Target, the toxin component of a bacterial toxin-antitoxin system: MKYYDWNKEKNDLLKIERDISFEQVVIAIESGGLLEIVKHPNSRKYPNQKIYLVNIDNYVYLAPFVEDEEKIFLKTIIPSKKATRKYLFKGGDTK

Starting antibody Fv: VH: QVQLVQSGAEVKKPGASVKVSCKASGYDFDNGQVHWVRQAPGQGLEWMGYILPYAEYTKYNEKFKGKATMTSDTSASTAYMELSSLRSDDTAVYYCARVEYYKEFMGYWGQGTTVTVSS VL: DIVMTQSPSTLSASVGDRVTITCKASQSVRKFLAWYQQKPGKAPKLLISDATSLESGVPSRFSGSGSGTEFTLTISSLQPDDFATYFCQQRMYKSITFGQGTKLEIK

The site on the toxin spans a helix running through Glu9 to Arg18, a loop bearing His40 and Pro41, the strand residues Ile51, Leu62 and Pro64, and a loop and helix from Lys75 to Arg85. Numbering is sequential along each chain. Binder residues are marked VH or VL, and unmarked residues belong to the target. All structures and outcomes are computed predictions, with nothing measured in the laboratory. Each design is compared with the baseline, the best sequence up to that point.

The first design carries VH Y54N in CDR-H2. The starting Fv cannot be placed reliably on the toxin, so the tyrosine's partners are unknown. The interface after this replacement is predicted to be less stable. The variant is equally hard to place, leaving no contacts to explain the result.

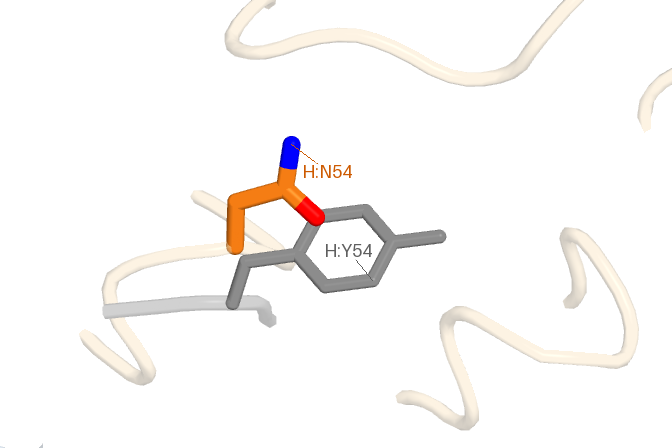
VH Y54N is shown with the old side chain in gray and the new in orange, with no target residue (otherwise blue) near enough to draw. Only one of the repeated predictions is pictured each time, with dashes for its possible hydrogen bonds; the description keeps to bonds found in a majority of the models.

VL R91Y exchanges a CDR-L3 arginine, also without assignable partners, for a neutral aromatic residue. The variant is predicted to bind worse than the baseline. Its pose remains uncertain, so any role for the lost charge is conjecture.

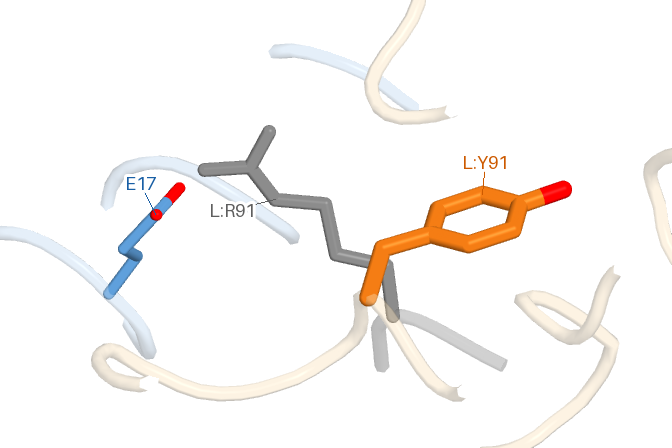
VL R91Y is shown with target Glu17.

The next design combines VH Y54K with VH Y102W in CDR-H3, replacing tyrosines whose contacts are undefined. Its computed affinity comes out behind the baseline. No dependable pose emerges, and the effects of the two replacements cannot be separated.

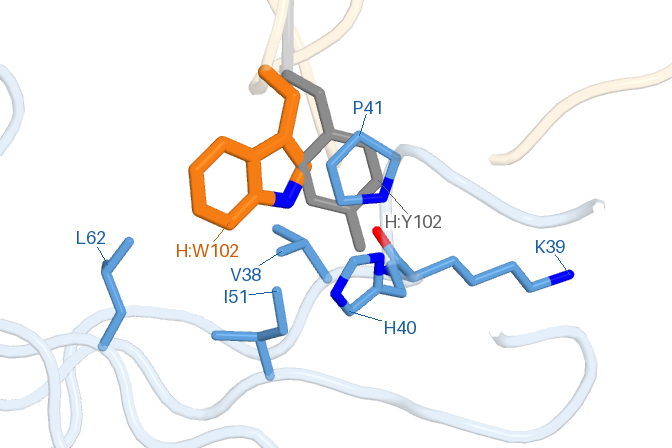
VH Y102W is shown in an overlay with target Val38, Lys39, His40, Pro41, Ile51 and Leu62.

VL R91S puts a small polar residue in place of the CDR-L3 arginine. The predicted verdict is weaker binding, again without a settled pose. Since both a large and a small neutral residue fall short, the positive charge may matter here.

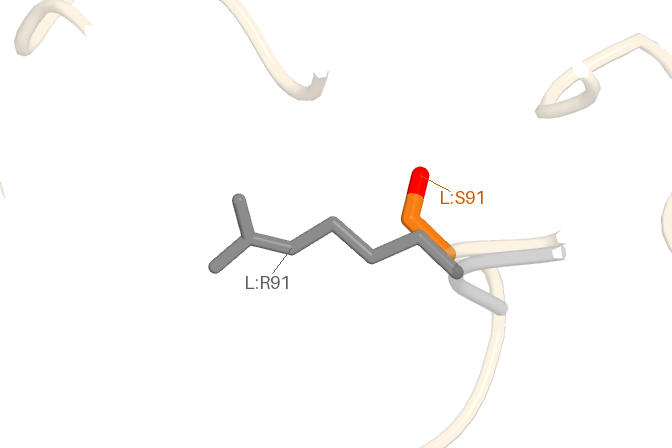
VL R91S is shown in an overlay, with no target residue near enough to draw.

VH N31I replaces a polar CDR-H1 asparagine, with no established partner, by a branched hydrocarbon. The modelled interface is far more stable, and this design becomes the baseline. The Fv now takes a defined pose, with VH Ile31 against His40, Pro41, Pro64 and Ile78. This largely nonpolar patch probably suits isoleucine because burying an amide costs hydrogen bonds to water that the patch can hardly replace.

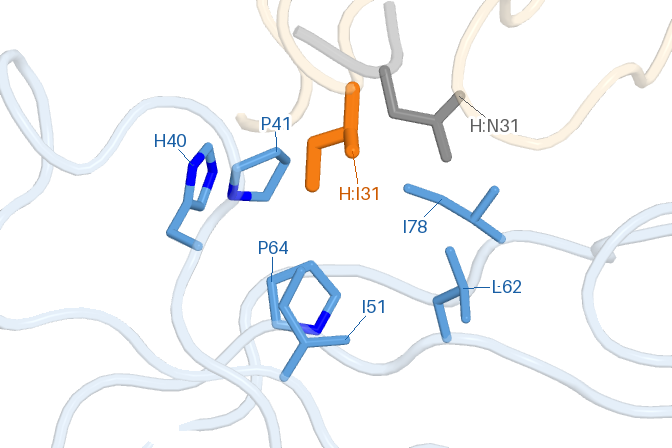
VH N31I is shown with target His40, Pro41, Ile51, Leu62, Pro64 and Ile78.

VH Y27H, VH E100Q and VL K94H are made together. In the baseline, VH Tyr27 grazes Asn42, VH Glu100 forms a salt bridge with Lys45 and a hydrogen bond with Tyr46, and VL Lys94 pairs with Asp19. The variant is expected to bind far worse. It can no longer be placed with confidence. Removing the charges behind both salt bridges is a plausible cause, although no single replacement can be blamed.

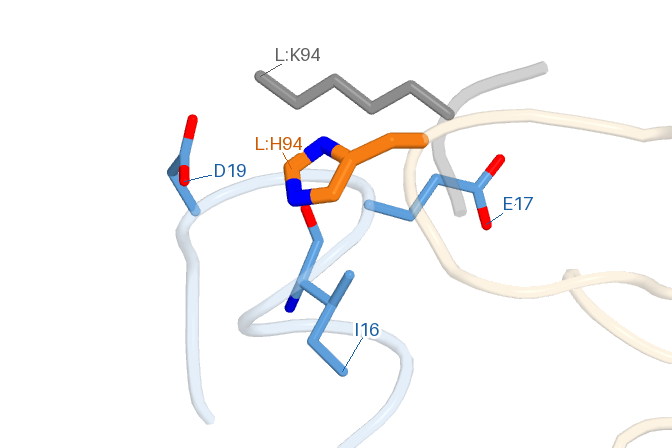
VL K94H is shown in an overlay with target Ile16, Glu17 and Asp19.

VH I31Y introduces a phenol where isoleucine meets His40, Pro41, Pro64 and Ile78. Predicted affinity falls behind the baseline. The tyrosine reaches Ile51 and Leu62 but leaves Pro64. Contacts form elsewhere, including with Glu17, while VH Tyr54 parts from Pro41 and VH Ala55 loses its backbone hydrogen bond with Lys82. Accommodating the long, hydroxyl-tipped side chain may shift CDR-H2 out of place.

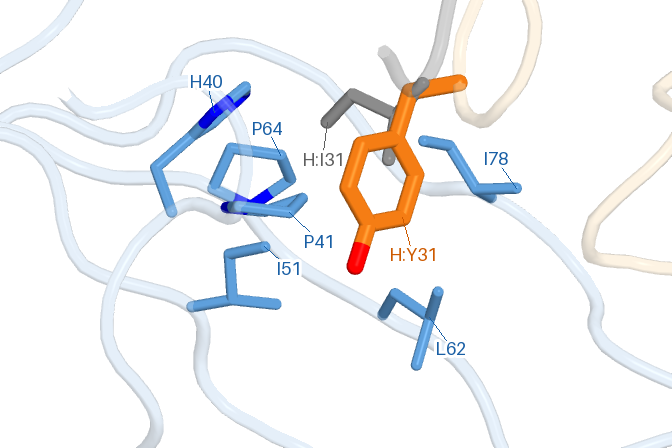
VH I31Y is shown with target His40, Pro41, Ile51, Leu62, Pro64 and Ile78.

VL M92F and VL Y93G alter neighboring CDR-L3 positions, where the methionine rests on Ile16 and the tyrosine only brushes it. The computed verdict is greatly improved binding, and both replacements are carried forward. VL Phe92 covers Asp12, Leu13 and Ile16, while the glycine stays at the margin of Ile16. VH Tyr50 and VH Lys59 also close on Glu17, and VH Leu52 on Ile78. The ring probably suits the helix's nonpolar face, and glycine may help the loop settle, but their shares are unresolved.

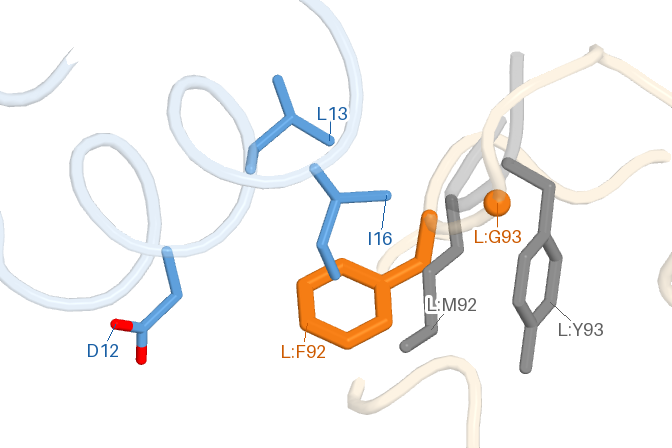
VL M92F and VL Y93G are shown with target Asp12, Leu13 and Ile16.

VH A55T enlarges a CDR-H2 alanine that lies against Ser80 and makes main-chain hydrogen bonds with Lys81 and Lys82. The interface is predicted to be about as stable as before, and alanine stays. Threonine keeps these interactions and adds a hydrogen bond to the Pro79 backbone, but packing is lost between VH Tyr50 and Glu17 and between VH Leu52 and Ile78. The gain and losses may cancel.

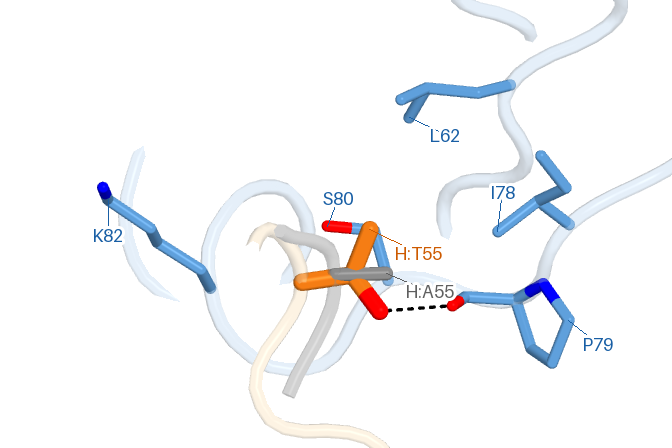
VH A55T is shown with target Leu62, Ile78, Pro79, Ser80 and Lys82.

VH L52F substitutes an aromatic ring for the CDR-H2 leucine that touches Ile78. The variant is predicted to bind better and becomes the baseline. Phenylalanine retains Ile78 and extends to Arg18; elsewhere, VH Asp30 meets His40 and VH Glu104 leaves Leu13. The broader side chain plausibly fills more of the space between the toxin's helix and its Ile78 loop.

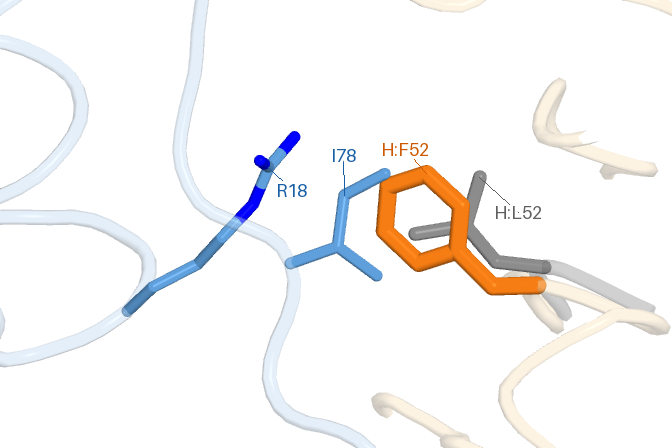
VH L52F is shown with target Arg18 and Ile78.

Another design combines VH F52W, VH Y54F and VL R30Q. Beforehand, VH Phe52 contacts Arg18 and Ile78, VH Tyr54 lies on Pro41 and Leu62, and VL Arg30 forms salt bridges with Glu9 and Asp12. Modelled affinity comes out behind the baseline. Both new rings keep the same partners, but the glutamine offers only a hydrogen bond to Asp12, and VH Ile31 loses Ile51 and Pro64. Weaker charge pairing may contribute, although VL Lys31 takes over the bridge to Glu9, and tryptophan's bulk could also be responsible.

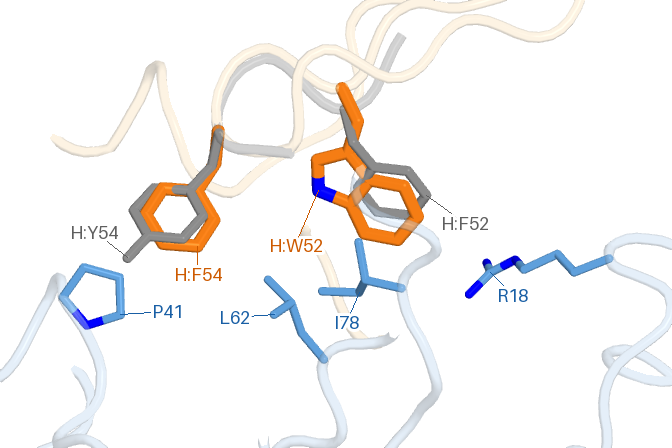
VH Y54F and VH F52W are shown with target Arg18, Pro41, Leu62 and Ile78.

VH I31F, VH Q33E and VH Y102L are introduced together. The isoleucine sits among His40, Pro41, Ile51, Pro64 and Ile78, the glutamine scarcely reaches Arg18, and the tyrosine leans on Tyr46. The predicted verdict is improved binding, and all three enter the baseline. VH Phe31 occupies the same patch, VH Glu33 forms a salt bridge with Arg18 despite lying near the like-charged Glu17, and VH Leu102 meets Lys75 and Thr76. VH Tyr57 replaces VH Phe52 against Arg18. Any of the replacements could supply the gain. That phenylalanine is accommodated at VH position 31 suggests that tyrosine's difficulty lies in its hydroxyl, though the backgrounds differ.

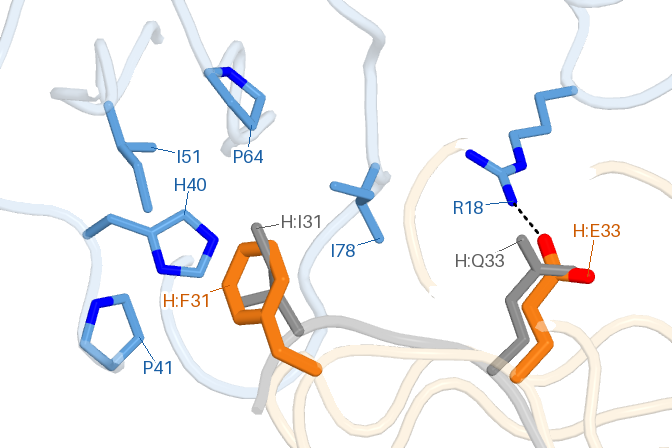
VH I31F and VH Q33E are shown with target Arg18, His40, Pro41, Ile51, Pro64 and Ile78.

VL F32K places a positive charge in CDR-L1, where phenylalanine lies across Glu9 and Leu13. The modelled interface is about as stable as before, and the baseline is retained. Lysine only skims Glu9, while VL Arg30 gains packing against that residue and VH Leu102 loses Thr76. The ring appears dispensable, although the contacts do not clearly show why.

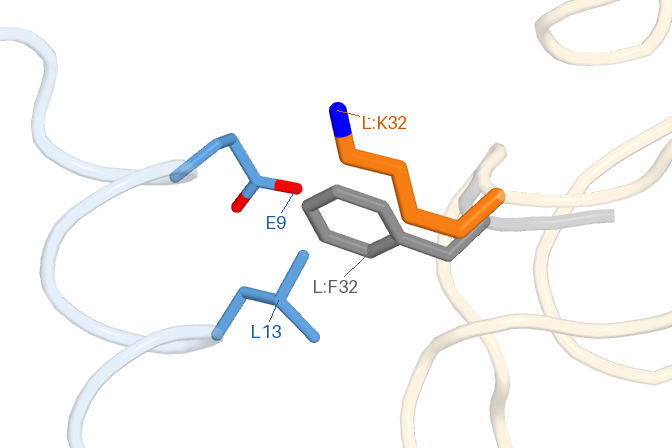
VL F32K is shown with target Glu9 and Leu13.

VL F92E and VL G93I replace the ring covering Asp12, Leu13 and Ile16 and the glycine at the edge of Ile16 and Glu17. This variant is predicted to bind far worse. Glutamate makes only glancing contact with Leu13 and Ile16, isoleucine finds no consistent partner, and VH packing on Asn42 and Glu17 is reduced. A carboxylate is probably ill suited to a nonpolar surface flanked by acids, and a branched residue may also strain the loop.

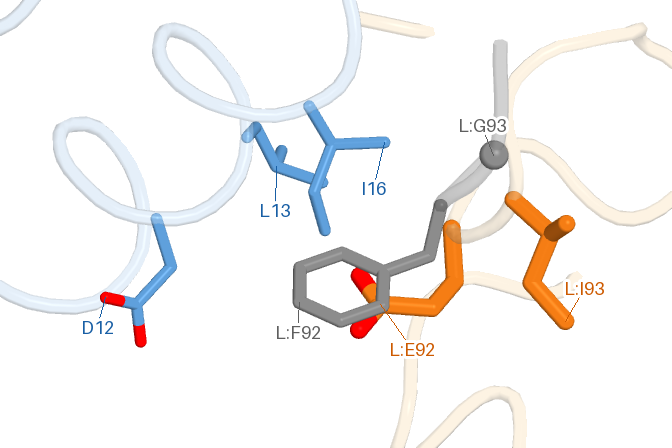
VL F92E and VL G93I are shown with target Asp12, Leu13 and Ile16.

VH E56D accompanies VL F92L. The glutamate rests against Lys82 and pairs with Arg85, while the phenylalanine spans Asp12, Leu13 and Ile16. Computed affinity comes out about even, and neither replacement is kept. The shorter aspartate lies against Lys81 and Lys82 without the salt bridge, and leucine retains Leu13 and Ile16. Preserved nonpolar packing may suffice, perhaps helped by a new hydrogen bond between the VH Pro53 backbone and Lys82 and by renewed packing of VH Tyr50 against Glu17.

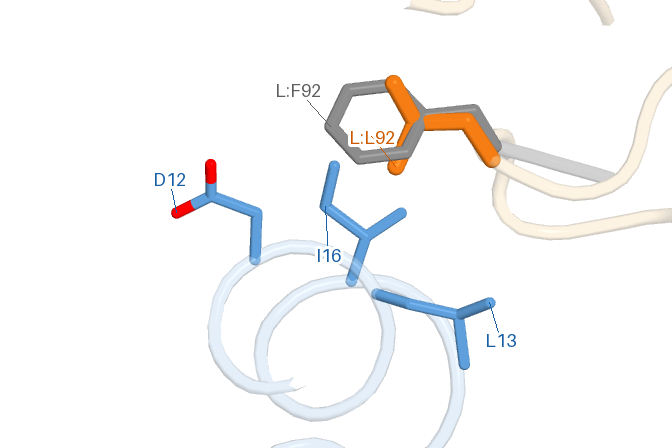
VL F92L is shown with target Asp12, Leu13 and Ile16.

VL K94R exchanges one basic residue for another at a position that, in this baseline, only grazes Ile16. The predicted verdict is essentially unchanged binding, and lysine stays. Arginine is just as peripheral, which probably explains the lack of effect.

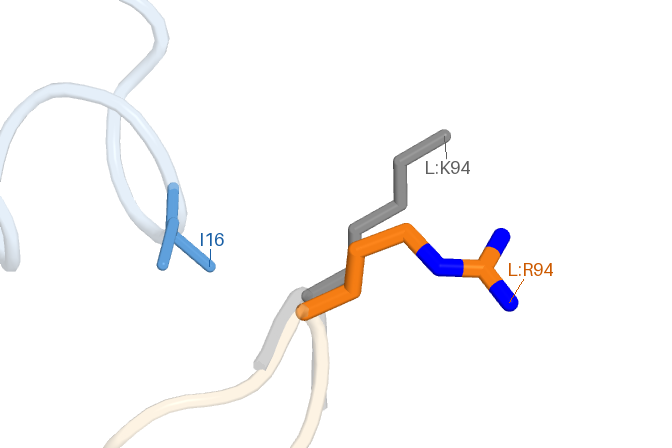
VL K94R is shown with target Ile16.

The best design overall carries VH N31F, Q33E, L52F and Y102L together with VL M92F and Y93G. It has a confidently modelled interface and is predicted to bind far better than the starting Fv.

Its sequence is: VH: QVQLVQSGAEVKKPGASVKVSCKASGYDFDFGEVHWVRQAPGQGLEWMGYIFPYAEYTKYNEKFKGKATMTSDTSASTAYMELSSLRSDDTAVYYCARVEYLKEFMGYWGQGTTVTVSS VL: DIVMTQSPSTLSASVGDRVTITCKASQSVRKFLAWYQQKPGKAPKLLISDATSLESGVPSRFSGSGSGTEFTLTISSLQPDDFATYFCQQRFGKSITFGQGTKLEIK

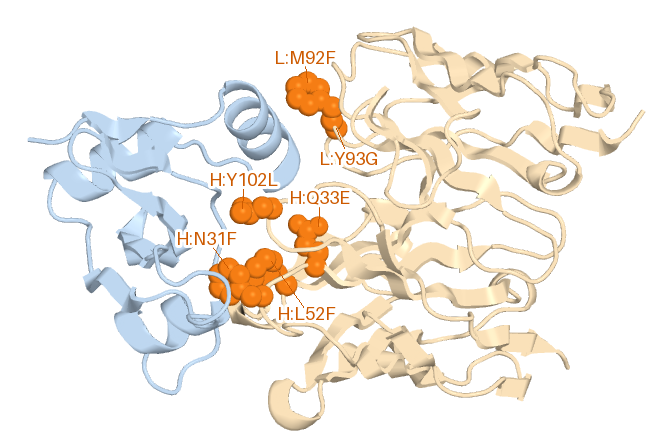
The final complex is shown with the target in pale blue, the binder in pale orange and the side chains that differ from the start as orange spheres.

The predictions favor a binder that covers two nonpolar surfaces on this toxin. The patch formed by His40, Pro41, Ile51, Pro64 and Ile78 suits isoleucine or phenylalanine at VH 31, with phenylalanine preferred to leucine at VH 52 beside Ile78. The helix face at Leu13 and Ile16 suits phenylalanine, or apparently leucine, at VL 92, each modelled next to glycine at VL 93. VH Tyr54, VH Tyr57 and VH Tyr101 supply further aromatic packing, and VH 55 pairs its backbone with Lys81 and Lys82 as either alanine or threonine.

Around these surfaces, the favored design matches the toxin's charges: VL Arg30 faces Glu9 and Asp12, VL Arg91 faces Glu17, VH Glu33 faces Arg18, and VH Glu104 faces Lys10. There is some latitude at VL 32, VL 94 and VH 56. The predictions disfavor asparagine or tyrosine at VH 31, asparagine at VH 54, and tyrosine or serine at VL 91. With less certainty, because the replacements come in groups, they also argue against an acid at VL 92 beside a branched residue at VL 93, and against removing the charges at VL 30, VL 94 and VH 100.